Researcher: The target is ImuA, a protein from Alcaligenaceae associated with translesion DNA synthesis, or possibly one domain of it. The site includes an exposed strand and a neighbouring helix.

The target sequence is: MPSPEQIHPALWRATQLARGVARSLPTGHPTLSAELPDGGWPLGSLIELLAPQPGIGEIRLLRPALAQLETRRPIALVQPPHAPHIASWMSWRLDPRQLLWVAPEKPLDALWAAEQILKNGSCGALLCWLPHVRPESLRRLHLAAQASDLLFVALRPASAAQHATPAPLRLALAPAPGGLSVHIL

The starting 70-residue minibinder is: DKSRRKITVYGPEPSVEPDPDNPKAVRITMGGTSITLPLPGDSEKVKLTITKYERLSDDLIRVTAVVEAQ

A model of the two together, with the target as the first chain:
Amino acid sequence: MPSPEQIHPALWRATQLARGVARSLPTGHPTLSAELPDGGWPLGSLIELLAPQPGIGEIRLLRPALAQLETRRPIALVQPPHAPHIASWMSWRLDPRQLLWVAPEKPLDALWAAEQILKNGSCGALLCWLPHVRPESLRRLHLAAQASDLLFVALRPASAAQHATPAPLRLALAPAPGGLSVHIL
Amino acid sequence: DKSRRKITVYGPEPSVEPDPDNPKAVRITMGGTSITLPLPGDSEKVKLTITKYERLSDDLIRVTAVVEAQ
């Protein structure tokens, strides 16, 4: 069956009958929420944002959810592709001291950091950039996330859409006039 | 595995140190928040060396640390 993008603008309402524990986080985007199975970002599982390049608005997409997290729980950024600009952090309306920006030298060290953050569970969110990650590594991270209640997002290249992964939610992102095109895979 | 890792941290108030509560771990702190990253393997403690501490602007510091399992 084609993606939710094909039923856009037709409303596809994911069932909200499964009212589980607070395992989802409001997206802050009503149109996107209406198309998600639980009406929000799933917590404790791998979410993939697949983009043709970094910096097309993917963090802005997440910002409303990040702003809802308890301020005492850090937001970890692992291996961001660009050095931070304070103006960008200010535009996110997030406290820079809540952001733990960690840039390991090697890709395997990024996977180590991501896994330990997921296992520890003290962070409210983990955003990690994984341009070249093997499927078994993604499976390992997804399993680690399931023991947590974090918002766990892997930012990956658009080409990753060509292969199945264990992620229960995968969004293909593209720039669009005035914003961002989102396709649920 | 015994391994050497180089980690760079950015923010207004970064600190990287051996975790006082877990000798096999590194603690990264940003003002009032922190995370703890245990090293894999059978090491007894970490050796941590700050190789660069650099203020990039009034609100941004870059810290580079080398972390080794002992």
């Amino acid at each position: 069956m084609p993606s939710p993008e094909q039923i856009h603008p037709a409303l596809w309402r994911a069932t909200q009958l499964a009212r589980g524990v607070a395992r989802s986080l409001p997206t802050g985007h009503p149109t996107l929420s209406a198309e998600l199975p639980d009406g929000g970002w799933p917590l404790g599982s791998l979410i993939e944002l697949l983009a043709p390049q970094p910096g097309i608005g993917e963090i802005r997409l997440l910002r409303p959810a990040l702003a809802q997290l308890e301020t005492r729980r850090p937001i970890a950024l692992v291996q961001p592709p660009h050095a931070p600009h304070i103006a960008s952090w200010m535009s996110w309306r997030l406290d820079p001291r809540q952001l733990l920006w960690v840039a390991p030298e090697k890709p395997l060290d990024a996977l180590w950091a991501a896994e330990q953050i997921l296992k520890n569970g003290s962070c409210g969110a983990l955003l990690c950039w994984l341009p070249h990650v093997r499927p078994e590594s993604l499976r390992r991270l997804h399993l680690a996330a399931q023991a947590s209640d974090l918002l766990f997002v892997a930012l990956r290249p658009a080409s990753a859409a060509q292969h199945a992964t264990p992620a229960p939610l995968r969004l293909a992102l593209a720039p669009a006039p005035g914003g961002l095109s989102v396709h649920i895979l | 595995d015994k391994s050497r890792r180089k980690i760079t941290v950015y923010g207004p108030e970064p600190s990287v140190e051996p975790d006082p509560d877990n000798p096999k771990a590194v603690r990264i702190t940003m003002g009032g928040t922190s995370i703890t990253l245990p090293l894999p393997g059978d090491s007894e403690k970490v050796k941590l060396t700050i190789t660069k501490y650099e203020r990039l602007s009034d609100d941004l510091i870059r810290v580079t640390a080398v972390v080794e399992a002992q």

How do they meet?

Modeller: The binder's first strand pairs with target Trp101, Ala103 and Glu105, while its fourth packs against the helix bearing Trp112. All structures and outcomes here are computed, with nothing measured in a laboratory.

Researcher: Each trial alters the baseline, the best design so far. What does Pro18Lys/Pro38Thr/Gln70Glu do?

Modeller: It is predicted to be beneficial and becomes the baseline. Binder positions 18 and 70 make no steady target contact. Loop residue Thr38 keeps proline's backbone hydrogen bond to target Trp112 but loses its packing on Gln116. Elsewhere, binder Glu13 gains a salt bridge with target Arg97. No single mutation can take the credit.

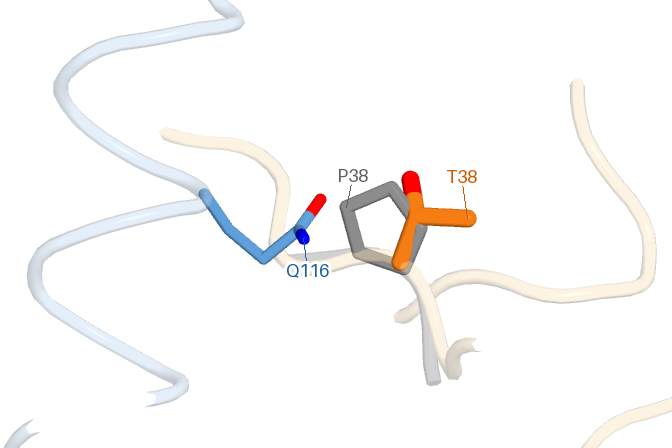
Pro38Thr beside target Gln116, with the old side chain gray, the new one orange and target residues blue. Throughout, dashed lines are the polar contacts of just the one model drawn; the text counts only contacts that most of the models share.

Researcher: What about Thr8Ser/Ser34Thr/Leu39Pro?

Modeller: The prediction is strongly deleterious. Binder Ser8 still pairs with target Ala103, Thr34 gains a backbone hydrogen bond to Ser122, and position 39 still only grazes Trp112. However, binder Tyr10, Pro12 and Glu13 lose contacts with target Ala83, Pro96 and Arg97, which may contribute.

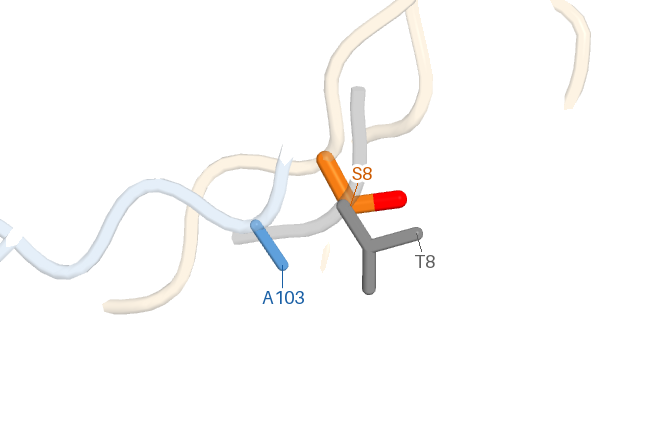
Thr8Ser beside target Ala103.

Researcher: And Ser34Met/Thr38Asn?

Modeller: This pair is predicted to be highly deleterious. Binder Met34 bonds through its backbone to target Ser122, and Asn38 adds hydrogen bonds to Gln116, but the same contacts with Ala83, Pro96 and Arg97 disappear. Extra hydrogen bonds need not improve a design.

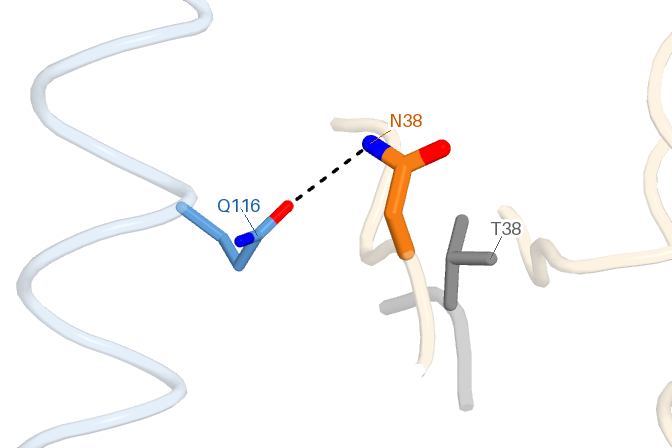
Thr38Asn beside target Gln116.

Researcher: How does Lys6Arg/Thr38Tyr fare?

Modeller: It is predicted to be strongly deleterious. Binder Arg6 adds a salt bridge with target Glu105, and Tyr38 a backbone bond to Gln116. Yet binder Leu37 loses its packing on target Ala113 and Ile117, suggesting that bulky tyrosine disturbs its neighbour's hydrophobic fit.

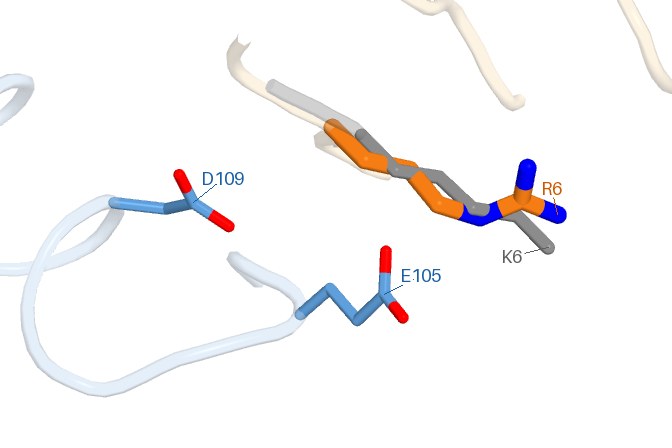
Lys6Arg with target Glu105 and Asp109.

Researcher: What happens with Ile7Val/Pro12Leu?

Modeller: A large deleterious effect is predicted. In the binder's first strand, the shorter Val7 only brushes target Pro104, where isoleucine packs. Leu12 keeps contact with target Arg97 but loses Pro96, and binder Glu13 loses its salt bridge. Both mutations may loosen this edge.

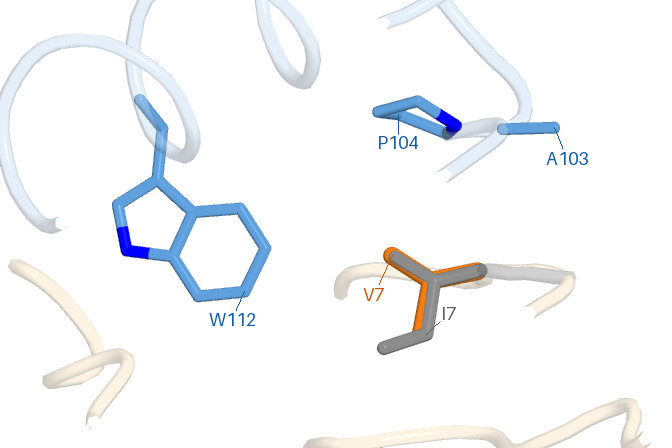
Ile7Val with target Ala103, Pro104 and Trp112.

Researcher: And Arg5Val/Ile7Arg/Leu37Ile?

Modeller: That is predicted to be severely deleterious, with no reliable placement of the binder. In the baseline, Arg5 forms a salt bridge with target Asp109, Ile7 packs on Pro104, and Leu37 on Trp112, Ala113 and Ile117. Putting a charge into the hydrophobic contact at position 7 is one plausible cause.

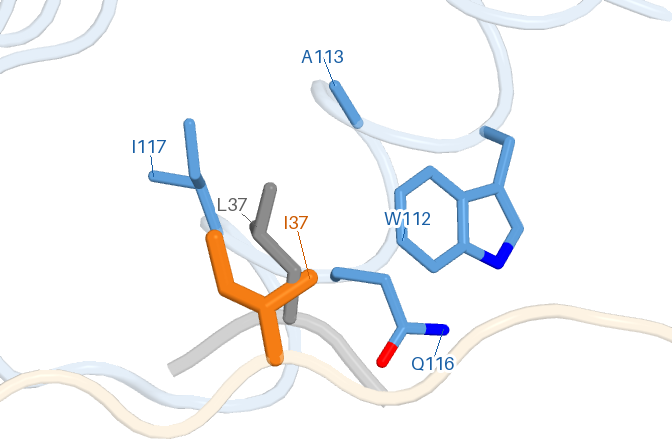
Leu37Ile with target Trp112, Ala113, Gln116 and Ile117.

Researcher: What of Arg5Lys/Lys6Val/Ser34Asn?

Modeller: These are predicted to be neutral, so the baseline stays. Binder Lys5 preserves the salt bridge with target Asp109, Val6 keeps the backbone pairing with Glu105, and Asn34 remains peripheral. Backbone pairing needs no particular side chain, which may explain the tolerance at position 6.

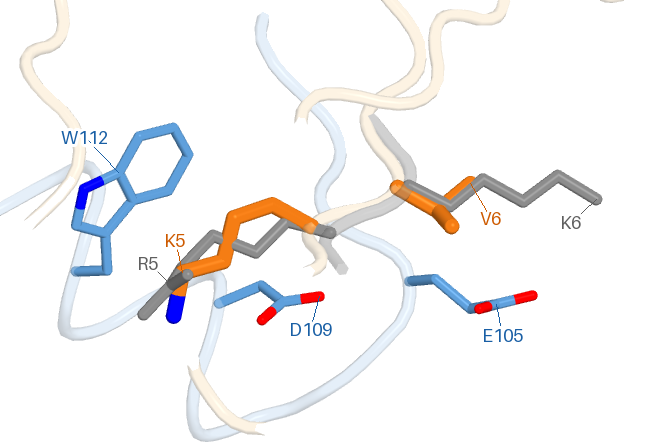
Lys6Val and Arg5Lys with target Glu105, Asp109 and Trp112.

Researcher: How about Val9Ile/Tyr10Phe/Glu13Met?

Modeller: The combination is predicted to be very deleterious. Binder Ile9 gains packing on target Val102, but Phe10 loses Ala83, and uncharged Met13 cannot keep the salt bridge with Arg97. Binder Met30 and Thr33 also let go of Arg97, so losses around that arginine may outweigh the gain.

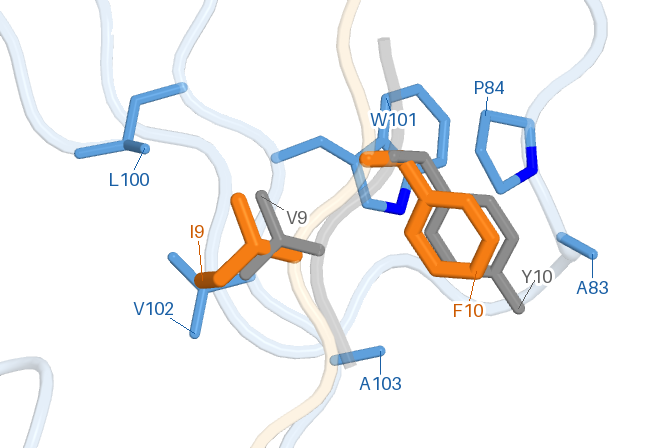
Tyr10Phe and Val9Ile with target Ala83, Pro84 and Leu100 through Ala103.

Researcher: What does Thr36Pro/Leu37Phe do?

Modeller: It is predicted to be beneficial, and both mutations join the baseline. In the binder's fourth strand, Pro36 packs on target Asn120, which threonine only skims. Phe37 keeps leucine's contacts and adds Gln116. Fuller coverage of the helix probably helps. The contacts with target Ala83 and Pro96 and the Glu13 salt bridge vanish here too, so those losses alone cannot explain the earlier setbacks.

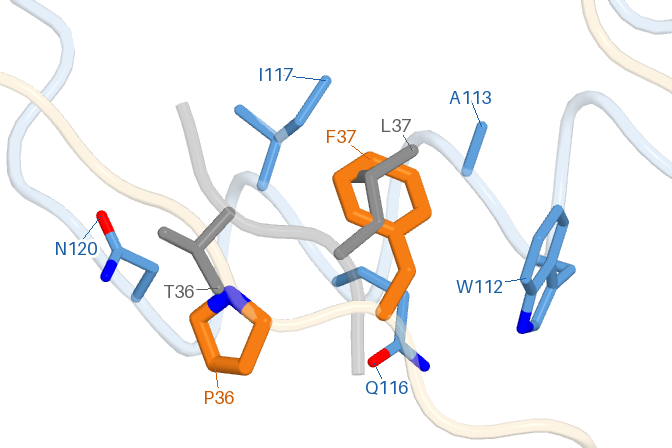
Leu37Phe and Thr36Pro with target Trp112, Ala113, Gln116, Ile117 and Asn120.

Researcher: And Lys6Asn/Pro12Gln/Thr38Val?

Modeller: The predicted effect is neutral, leaving the baseline unchanged. Binder Asn6 adds hydrogen bonds to target Glu105 and Asp109, while Arg5 loses its salt bridge, perhaps an even trade. Gln12 still packs on target Arg97, and Val38 keeps the backbone bonds to Trp112 and Gln116.

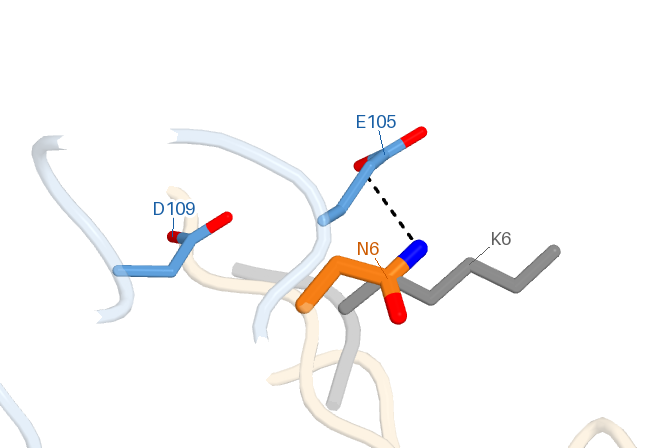
Lys6Asn with target Glu105 and Asp109.

Researcher: What comes of Ser34Tyr/Ile35Arg/Asp59Glu?

Modeller: It is predicted to be severely deleterious, and the binder's position becomes uncertain. In the baseline, Ser34 bonds to target Asn120, Ile35 packs on Ile117 and Asn120, and Asp59 touches Arg97. A long, charged arginine probably suits the hydrophobic spot at position 35 poorly, though it is not tested alone.

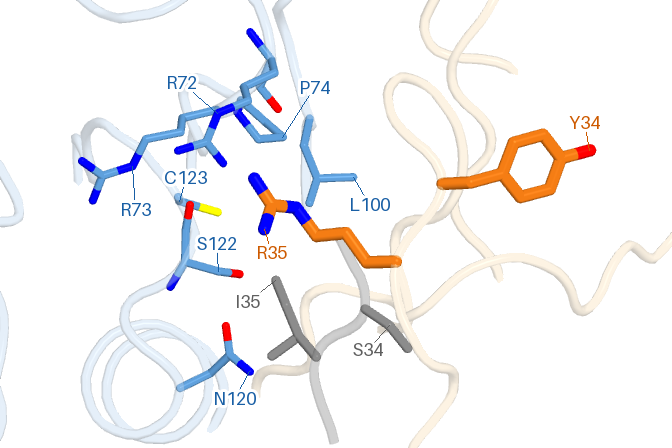
Ser34Tyr and Ile35Arg laid onto the earlier design's pose, near target Pro74, Leu100, Asn120 and Ser122.

Researcher: And Met30Leu/Ile35Leu?

Modeller: A strongly deleterious result is predicted. Binder Leu30 loses methionine's contact with target Leu99. Leu35 leaves Ile117 for Leu100 and Cys123, and binder Ser34 loses its bond to Asn120. Both replacements are hydrophobic, so shape seems to matter.

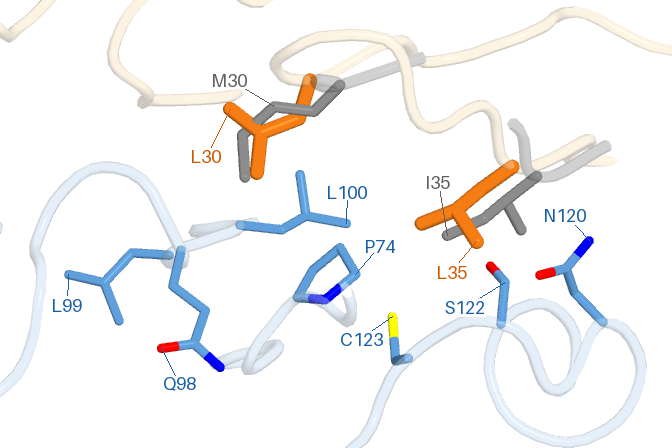
Ile35Leu and Met30Leu with target Pro74, Leu99, Leu100, Asn120 and Cys123.

Researcher: How does Tyr10Asn/Thr33Leu/Pro36Ile turn out?

Modeller: It is predicted to be highly deleterious, with no dependable binding arrangement. In the baseline, Tyr10 packs on target Pro84 and Trp101, Thr33 on Pro74, and Pro36 on Asn120. Small, polar asparagine is unlikely to replace an aromatic ring's packing, but any of the three could be responsible.

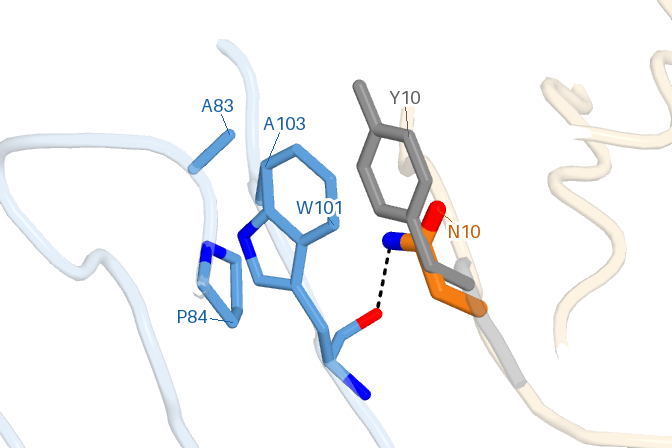
Tyr10Asn with target Ala83, Pro84, Trp101 and Ala103.

Researcher: What about Arg5Phe/Pro12Ala/Val67Ile?

Modeller: This set is predicted to be beneficial and is carried forward. Binder Phe5 gives up the salt bridge with target Asp109 but packs on Pro104, Asp109 and Trp112. Ala12 only grazes Arg97, and position 67 still has no steady contact. The pose shifts, sliding the strand pairing by two residues: binder Arg4 now pairs with target Glu105, and Lys6 with Ala103. The new aromatic packing may favor this arrangement.

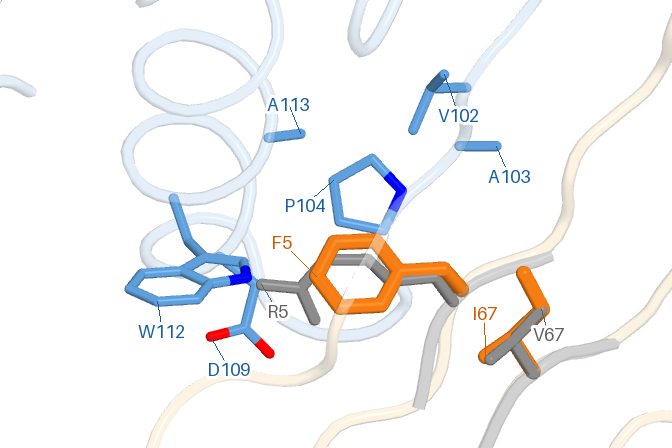
Arg5Phe and Val67Ile, with the old binder laid onto the new pose, near target Pro104, Asp109 and Trp112.

Researcher: And Lys6Trp/Met30Asn?

Modeller: The pair is predicted to be neutral and is not kept. Binder Trp6 retains the pairing with target Ala103 and adds packing on Glu105. Asn30 trades methionine's packing on Pro74 and Gln98 through Leu100 for a hydrogen bond to the Arg72 backbone. Gains and losses may cancel.

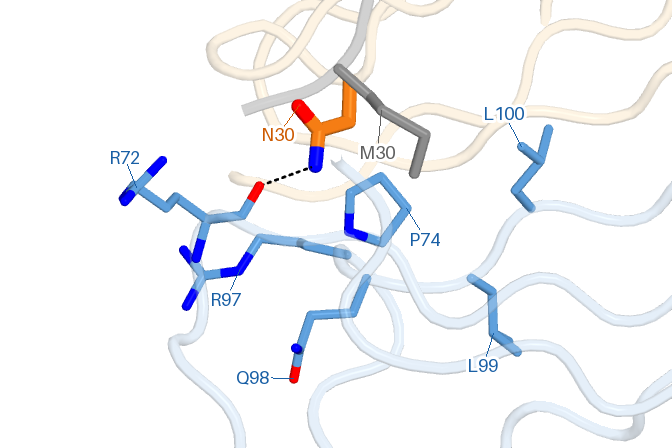
Met30Asn with target Arg72, Pro74 and Arg97 through Leu100.

Researcher: Which design is best overall?

Modeller: The one carrying Arg5Phe/Pro12Ala/Pro18Lys/Thr36Pro/Leu37Phe/Pro38Thr/Val67Ile/Gln70Glu. It is predicted to be far better than the start, with a confidently modelled interface.

Its sequence is: DKSRFKITVYGAEPSVEKDPDNPKAVRITMGGTSIPFTLPGDSEKVKLTITKYERLSDDLIRVTAVIEAE

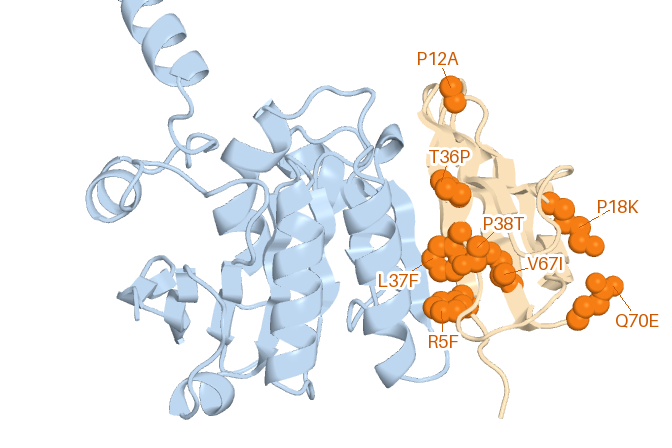
The final complex, with the target pale blue, the binder pale orange and side chains that differ from the start as orange spheres.

Researcher: What does this target want from a binder?

Modeller: The predictions favor a strand whose backbone, at binder positions 4, 6, 8 and 10, pairs with target Glu105, Ala103, Trp101 and Leu99. They also favor aromatic packing: binder Phe5 on target Pro104 and Trp112, Tyr10 on Ile86 and Leu99, and Phe37 on Val102 and Ala113. Polar contacts border this core, with binder Ser3 meeting target Asp109, Thr38 meeting Gln116, and Asp59 meeting Arg97.

Binder position 6 accepts varied side chains, and position 30 appears to allow either packing or a hydrogen bond. Because mutations come in groups, the cautions are inferences: keep isoleucine at 7 and 35 and especially avoid charge there, keep tyrosine at 10, and avoid bulky residues at 34 and 38.